Editing an antibody Fv against a RadC-like JAB domain

The target is a RadC-like JAB domain-containing protein from an unclassified Sphingomonas.

Target sequence: MAVGPMIDRASELGSASLILVHNHPSGDPTPSRQDIELTLKISAEAGRHDIVVIDHLIVGAEKIYSFHRAGLLA

Starting Fv, numbered sequentially along each chain: VH: QVQLQQPGAELVKPGTSMKLSCKASGYTLDGATMHWVKQRPGQGLEWIGMIIALVGTTKYNENFKSKATLTVDKSSSTAYMQFSSLTSEDSAVYYCVRIDPPLDIDDDRIIYWGQGTTLTVSS VL: DIVLTQSPASLAVSLGQRATISCRASESVDIYGYSYLHWYQQKPGQPPKLLIFRASNLESGIPVRFSGSGSRTDFTLTINPVEADDVATYYCHQTYRVPSTFGSGTKLEIK

Folding the sequences together gives this model.
Amino acid sequence: MAVGPMIDRASELGSASLILVHNHPSGDPTPSRQDIELTLKISAEAGRHDIVVIDHLIVGAEKIYSFHRAGLLA
Amino acid sequence: QVQLQQPGAELVKPGTSMKLSCKASGYTLDGATMHWVKQRPGQGLEWIGMIIALVGTTKYNENFKSKATLTVDKSSSTAYMQFSSLTSEDSAVYYCVRIDPPLDIDDDRIIYWGQGTTLTVSS
Amino acid sequence: DIVLTQSPASLAVSLGQRATISCRASESVDIYGYSYLHWYQQKPGQPPKLLIFRASNLESGIPVRFSGSGSRTDFTLTINPVEADDVATYYCHQTYRVPSTFGSGTKLEIK
């Protein structure tokens, strides 16, 4: 789903915050460069609508990566 | 094992620009954030800013936005902090701090400190 | 900005006794049950040395007489028993939110 429509939908619903979740088919939850860039873009766009991206979780086979715990969303 | 190599001391004249280096050895900067911290003699620690090594995105303490620019050269695994127009107020020890993300939900963030560069700005 | 208030600013403790240092955050530094509050020891001329990460986890190579506790906004570093080598300044540090911030420090002395 594209960033703009997702944030517009959240804004229409009156959301104040978001938690993003996705999985990696490989089972390795380590974010790619594209994952990091997209997450930062989503957070910036949400902020323009007074929506806080609390975290982004990448679910792997046995591990979960948290952008907030990694210090990328502070 | 990660080690952060910083020059021990730099002596510069007011009004100049300069770049402090922080070279990481052990493994790549991918996944890491590199932070910079200032400590004036006998005083506490001030966070300057950070750079997300893989993508080059930076965040700054507002007090340092006009003073410092953070960059990373991935090919040499080196982070840089560039000063604009130095003054005597910039004399301090500057630490680079590498923070690696946790590798597992039960793992801990790994924090590595450089030895610090003592910067003296003197006419 | 999250303000970290350390107390006391200085502390004198007899060898073999217990030292307790407090750090209070102006807002919670917790997410998912983890506290992003760390403790450092710094001796003159040296970089800060990590003692405790995420409130209560002892860093590798640090003696077990150092311990941390607390959550959300109230955190404690305990040194028990205090030894001569523990003379230093101690800082708390939050990495929950940018800008990352430090407490103003607590100087530990032996009386």

All structures and binding effects described here come from computation, not measurement.

Problem: The starting Fv is the baseline until a variant surpasses it. Classify the predicted effect of VH p.Leu54Ile and p.Thr57Asp on affinity: enhancing, neutral or detrimental?

Solution: Neutral, so the baseline stands. In CDR-H2, Leu54 packs against target Arg33 and hydrogen-bonds to it through the backbone, while Thr57 rests on target Leu40. The variant cannot be placed reliably, so its contacts offer no explanation.

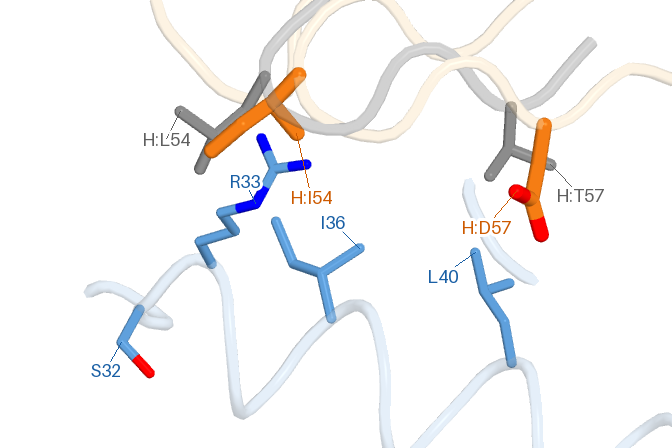
VH p.Leu54Ile and p.Thr57Asp near target Arg33 and Leu40, with old side chains gray, new ones orange and target residues blue. The close-ups each come from a single predicted structure, whose polar contacts are dashed; the text follows the consensus of the predictions, so the two can differ.

Problem: Do VH p.Ile52Leu and p.Leu103Val, with VL p.Tyr32Pro and p.Arg97Thr, weaken or strengthen the modelled association?

Solution: They weaken it. In the baseline, VH Ile52 packs against target Leu40 and Leu72, and VL Tyr32 hydrogen-bonds to target Asp55 and leans on Leu57. The other two positions only graze the target. The new pose is uncertain, but proline cannot supply tyrosine's hydroxyl, a possible cost.

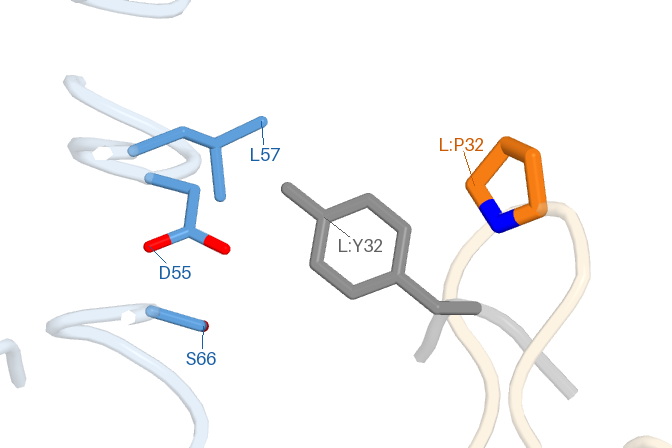
VL p.Tyr32Pro beside target Asp55 and Leu57.

Problem: Would VH p.Pro101Arg and p.Pro102Arg be expected to help or hurt the interaction?

Solution: Hurt. In CDR-H3, Pro101 lies against target Tyr65 and Ala70, and Pro102 against Arg69. No dependable pose emerges. Two arginines may loosen the loop and bring unwelcome positive charge toward target Arg69.

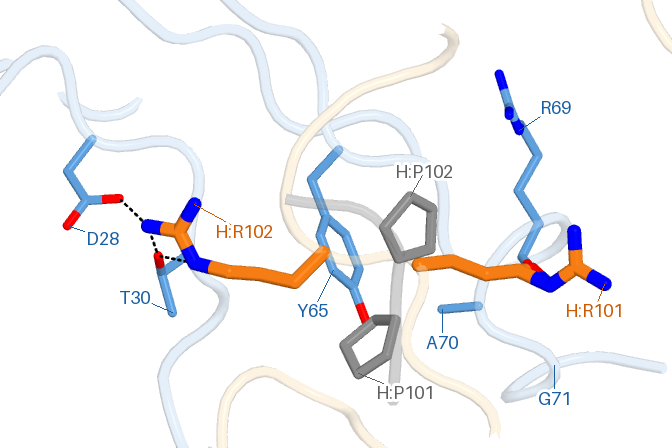
VH p.Pro101Arg and p.Pro102Arg near target Tyr65, Arg69 and Ala70.

Problem: Are VH p.Leu103Pro and VL p.Tyr36Leu predicted to be enhancing, neutral or detrimental?

Solution: Strongly enhancing, and both enter the baseline. VH position 103 skims target Lys63 before and after. VL Leu36 gives up tyrosine's hydrogen bond and packing with target Arg69, only brushing it and His68. VH Ile105 gains packing on target Ser66, while VH Val55 loses Glu37 and VL Tyr34 eases off Arg69. These contacts hardly explain the gain, though proline might stiffen CDR-H3 in a useful shape.

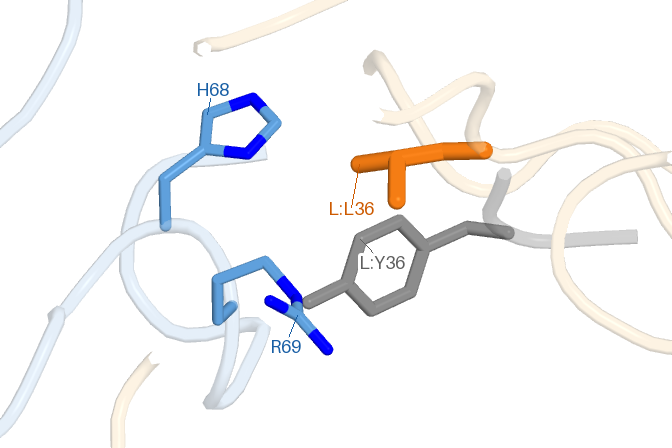
VL p.Tyr36Leu beside target His68 and Arg69.

Problem: Do VL p.Tyr34Leu, p.Thr95Ile and p.Val98Ile weaken or strengthen the predicted association?

Solution: They do neither, and are not kept. Leu34 in CDR-L1 packs against target Arg69, which tyrosine only grazes. In CDR-L3, position 95 remains peripheral, and Ile98 preserves valine's packing and backbone hydrogen bond with target Ala74. VH Arg109 adds a hydrogen bond to the target Ala70 backbone, without overall benefit.

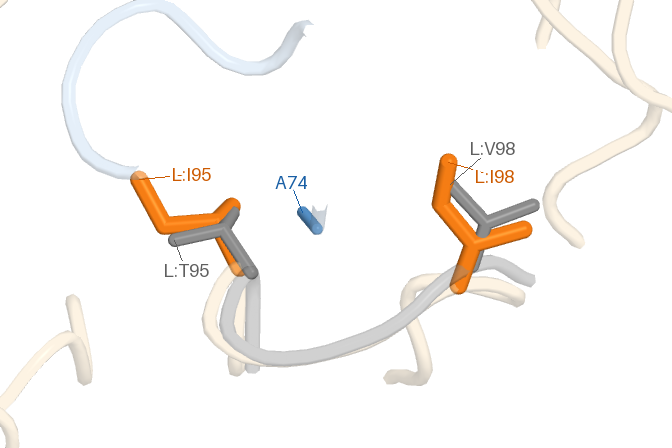
VL p.Val98Ile and p.Thr95Ile near target Ala74.

Problem: Would VH p.Thr57Arg, p.Ile105Arg and p.Arg109Leu help or hurt in the model?

Solution: Hurt. Position 57 still packs on target Leu40, and position 109 loses only faint contacts. Ile105, however, packs on target Ile64 and Ser66 and makes backbone hydrogen bonds to Ile64 and Arg69, whereas Arg105 holds no stable contact. VH Asp104 also loses its bond to the Ile64 backbone. Disruption along this target strand is the likeliest cause.

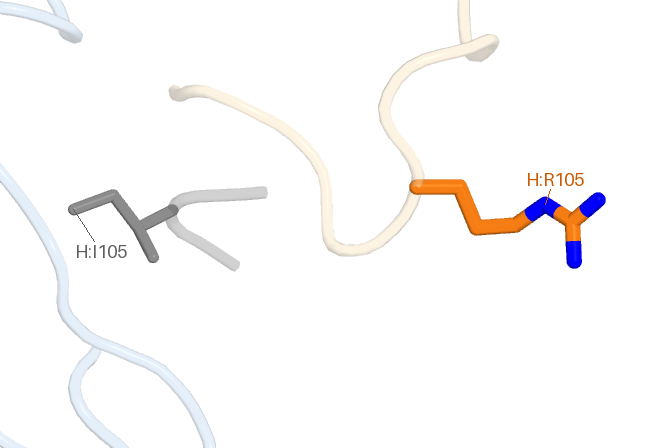
VH p.Ile105Arg, with the old binder laid onto the new pose and no target residue close enough to draw.

Problem: Classify the computed effect of VL p.Leu36His and p.Tyr96His: enhancing, neutral or detrimental?

Solution: Strongly detrimental. His36 now packs on target His68, but His96 loses the packing and backbone hydrogen bond that Tyr96 makes there. VH contacts shift too, with Pro101 leaving target Tyr65 and Ala70. The pair may displace the Fv more broadly.

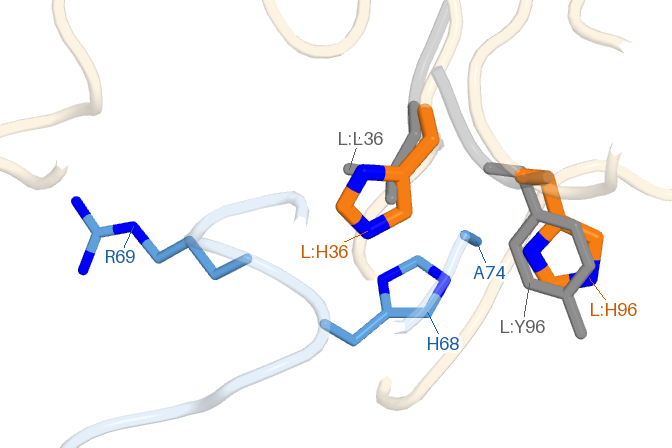
VL p.Tyr96His and p.Leu36His near target His68, Arg69 and Ala74.

Problem: Do VH p.Ile52Thr, p.Pro101Phe and p.Pro102Arg, with VL p.Val98Glu, weaken or strengthen the modelled association?

Solution: They weaken it greatly. The original residues make nonpolar contacts with target Leu72, Tyr65 and Ala70, Arg69, and Ala74, respectively. Without a trustworthy pose, blame cannot be assigned, though added polarity and the loss of both prolines are plausible costs.

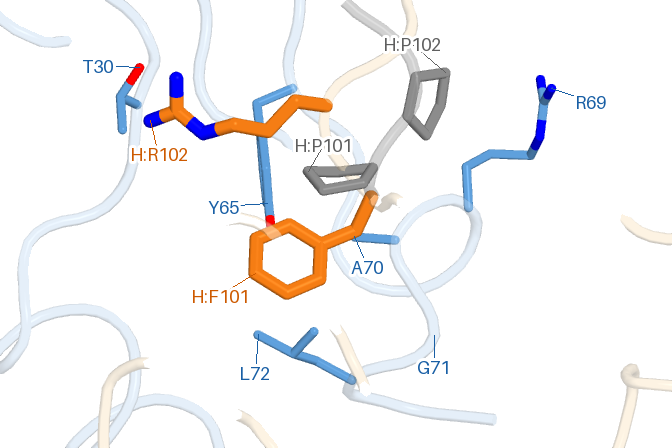
VH p.Pro101Phe and p.Pro102Arg, laid onto the baseline pose near target Tyr65, Arg69 and Ala70.

Problem: Would VH p.Val55Gln and p.Asp104Phe be expected to help or hurt?

Solution: Hurt, considerably. Val55 sits against Arg33 and Ile36 on a target helix. Asp104 packs on target Lys63 and hydrogen-bonds to the Ile64 backbone. The variant's placement is unresolved, but glutamine may suit the helix poorly, and phenylalanine has no polar side-chain group to offer.

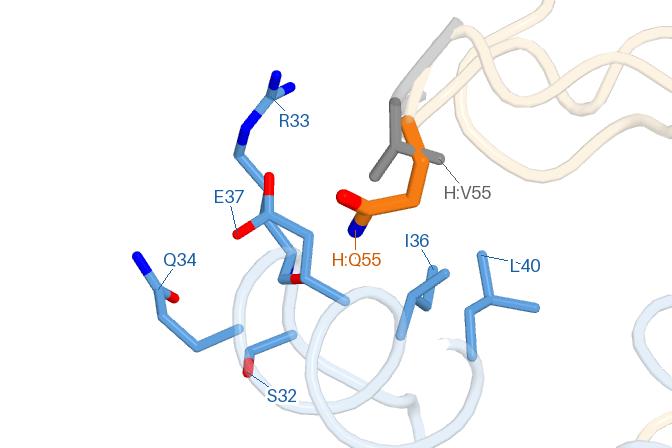
VH p.Val55Gln, laid onto the baseline pose near target Arg33, Ile36 and Glu37.

Problem: Are VH p.Thr28Ser and p.Thr57Asn, with VL p.Tyr34Leu and p.Val98Ile, enhancing, neutral or detrimental to predicted affinity?

Solution: Enhancing, and all four join the baseline. VH position 28 has no lasting contact either way, and Asn57 stays on target Leu40. VL Leu34 tightens against target Arg69, while Ile98 keeps the packing on Ala74 but not the backbone bond. Both VL edits also appear in the neutral variant with VL p.Thr95Ile, so their context seems to matter.

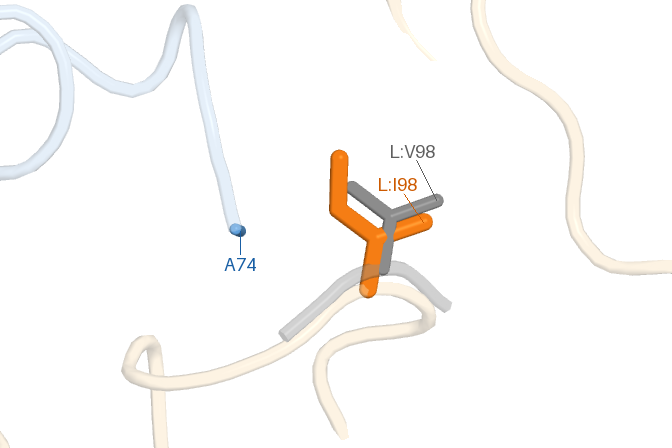
VL p.Val98Ile beside target Ala74.

Problem: Do VH p.Ile52Arg, p.Leu54Val and p.Asp107Asn weaken or strengthen the computed association?

Solution: They weaken it sharply. In the baseline, Ile52 contacts target Leu40 and Leu72, Leu54 engages Arg33, and Asp107 makes a backbone hydrogen bond to Arg69. No reliable pose is found. Placing a charge against two leucines and removing an acid near an arginine could both be costly.

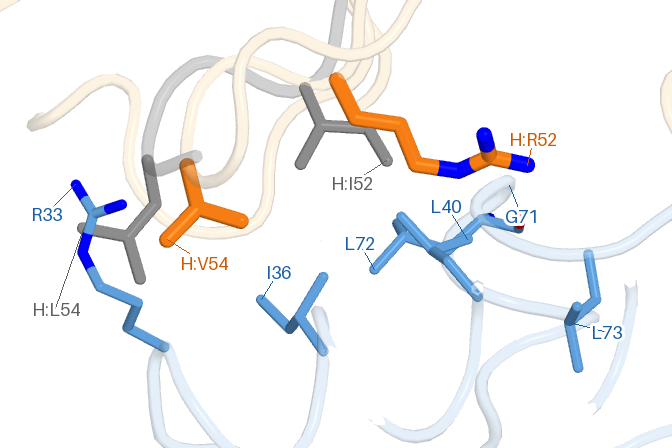
VH p.Ile52Arg and p.Leu54Val, laid onto the baseline pose near target Arg33, Leu40 and Leu72.

Problem: Would VL p.Leu34Tyr and p.Tyr96Lys help or hurt the predicted interaction?

Solution: Neither, really, so the baseline stays. Lys96 abandons target His68, but Tyr34 trades leucine's packing on Arg69 for a hydrogen bond to His68, perhaps compensating. VL Tyr32 moves from target Asp55 to Ile54. Neither Tyr96 nor the Asp55 bond therefore looks indispensable.

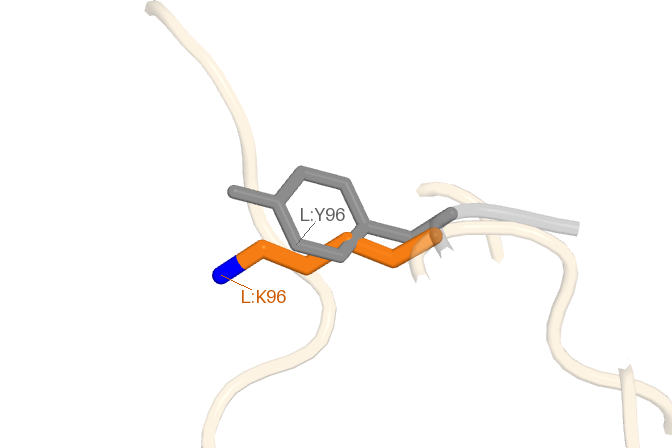
VL p.Tyr96Lys, with the old binder laid onto the new pose and no target residue near enough to show.

Problem: Classify the modelled effect of VH p.Ile99Phe, p.Asp106Gly and p.Arg109Gly: enhancing, neutral or detrimental?

Solution: Enhancing, and the baseline takes all three. Phe99 reaches target Ala70, where isoleucine makes no steady contact. Position 106 still grazes target Arg69, while Gly109 drops arginine's faint contact with it. New packing and less nearby positive charge may contribute, but no edit is tested alone.

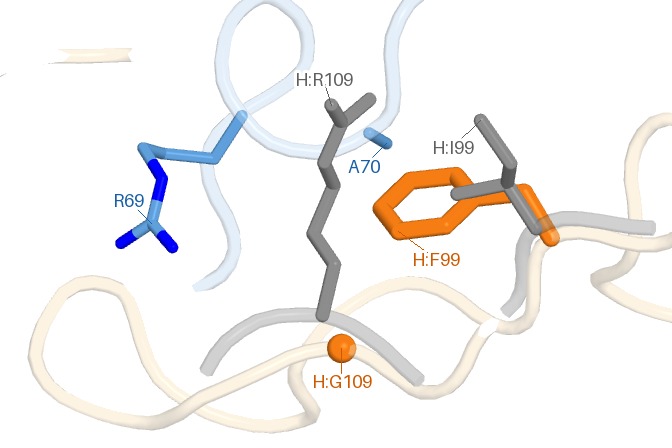
VH p.Arg109Gly and p.Ile99Phe near target Arg69 and Ala70.

Problem: Do VH p.Ile52Glu, VL p.Tyr32His and VL p.Leu36Arg weaken or strengthen the predicted association?

Solution: They weaken it greatly. The baseline has VH Ile52 on target Leu40 and Leu72, VL Tyr32 bonded to Asp55, and VL Leu36 brushing His68 and Arg69. The new pose is unclear, but an acid among leucines and an arginine beside Arg69 both seem ill matched.

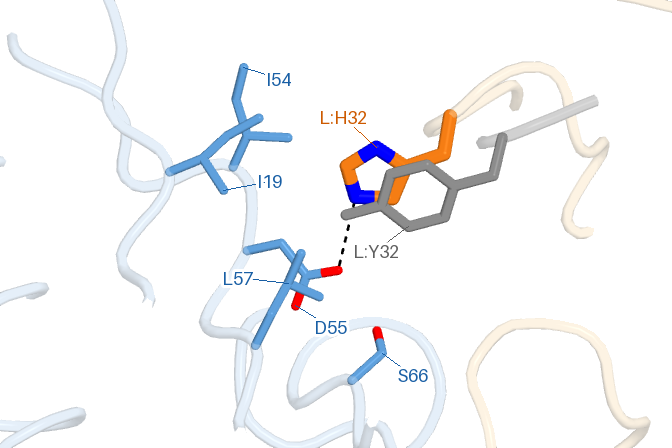
VL p.Tyr32His near target Ile54, Asp55 and Leu57.

Problem: Would VH p.Ile52Phe, p.Pro102Trp and p.Gly106Ala, with VL p.Ile98Leu, be expected to help or hurt?

Solution: Hurt, markedly. Phe52 keeps target Leu72 but swaps Leu40 for Ile36 and Phe67, and Trp102 shifts from Arg69 to Tyr65. Ala106 loses glycine's slight contact, while VL Leu98 stays on target Ala74. CDR-H1 gains hydrogen bonds, but VH Asp104 and Ile105 lose theirs to target Ile64, and Phe99 leaves Ala70. The bulky rings may push the Fv out of register.

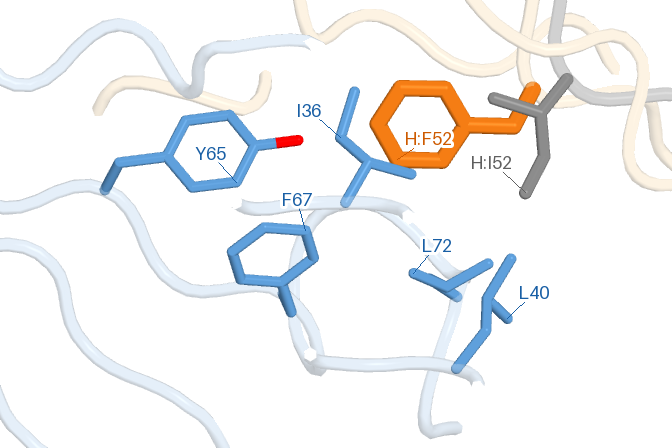
VH p.Ile52Phe near target Ile36, Leu40, Phe67 and Leu72.

Problem: Are VH p.Pro103Ser and p.Ile105Val, with VL p.Leu34Ile, predicted to be enhancing, neutral or detrimental?

Solution: Strongly detrimental. Ser103, like proline, only skims the target. Val105 keeps its backbone bonds but loses packing on target Ser66, and VH Phe99 leaves Ala70. VL Ile34 still packs on target Arg69. A looser, less well-filled CDR-H3 could be responsible, though the contact changes are modest for such a drop.

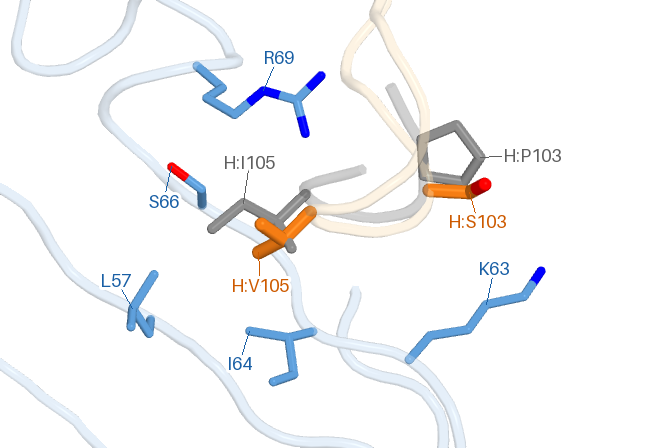
VH p.Ile105Val and p.Pro103Ser near target Lys63, Ile64 and Ser66.

The best design carries VH p.Thr28Ser, p.Thr57Asn, p.Ile99Phe, p.Leu103Pro, p.Asp106Gly and p.Arg109Gly, with VL p.Tyr34Leu, p.Tyr36Leu and p.Val98Ile. It is predicted to bind far better than the starting Fv, with moderate confidence in the interface.

Final sequences: VH: QVQLQQPGAELVKPGTSMKLSCKASGYSLDGATMHWVKQRPGQGLEWIGMIIALVGNTKYNENFKSKATLTVDKSSSTAYMQFSSLTSEDSAVYYCVRFDPPPDIGDDGIIYWGQGTTLTVSS VL: DIVLTQSPASLAVSLGQRATISCRASESVDIYGLSLLHWYQQKPGQPPKLLIFRASNLESGIPVRFSGSGSRTDFTLTINPVEADDVATYYCHQTYRIPSTFGSGTKLEIK

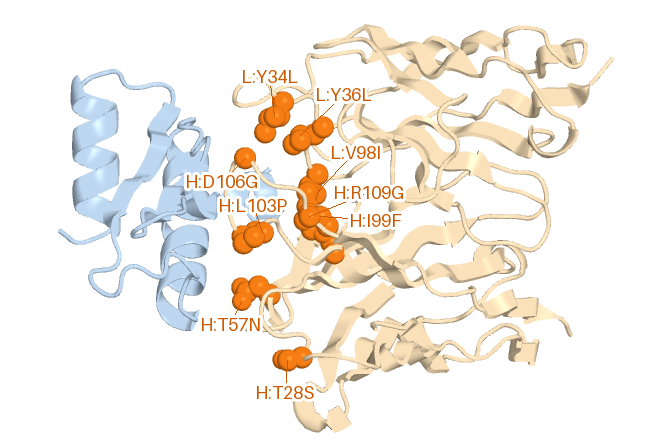
The final complex, with the target pale blue, the binder pale orange and side chains that differ from the start as orange spheres.

The predictions favor a proline-rich CDR-H3 along target residues 63 to 70: VH Pro101, Pro102 and Pro103 for shape, Asp104 and Ile105 for hydrogen bonds to Ile64, Ile105 for packing on Ser66, and Phe99 over Ala70. In CDR-H2 they favor aliphatic side chains, with Ile52 on target Leu40 and Leu72, and Leu54 and Val55 against the Arg33 helix. In VL they favor leucines at 34 and 36 near target Arg69 and an aliphatic residue at 98 on Ala74, with Tyr96 or Tyr34 engaging His68.

They disfavor replacing VH Ile52 or those prolines, lengthening VH 105 to arginine or shortening it to valine, and adding arginines near target Arg69. Because every variant combines edits, these preferences are inferences from groups of changes.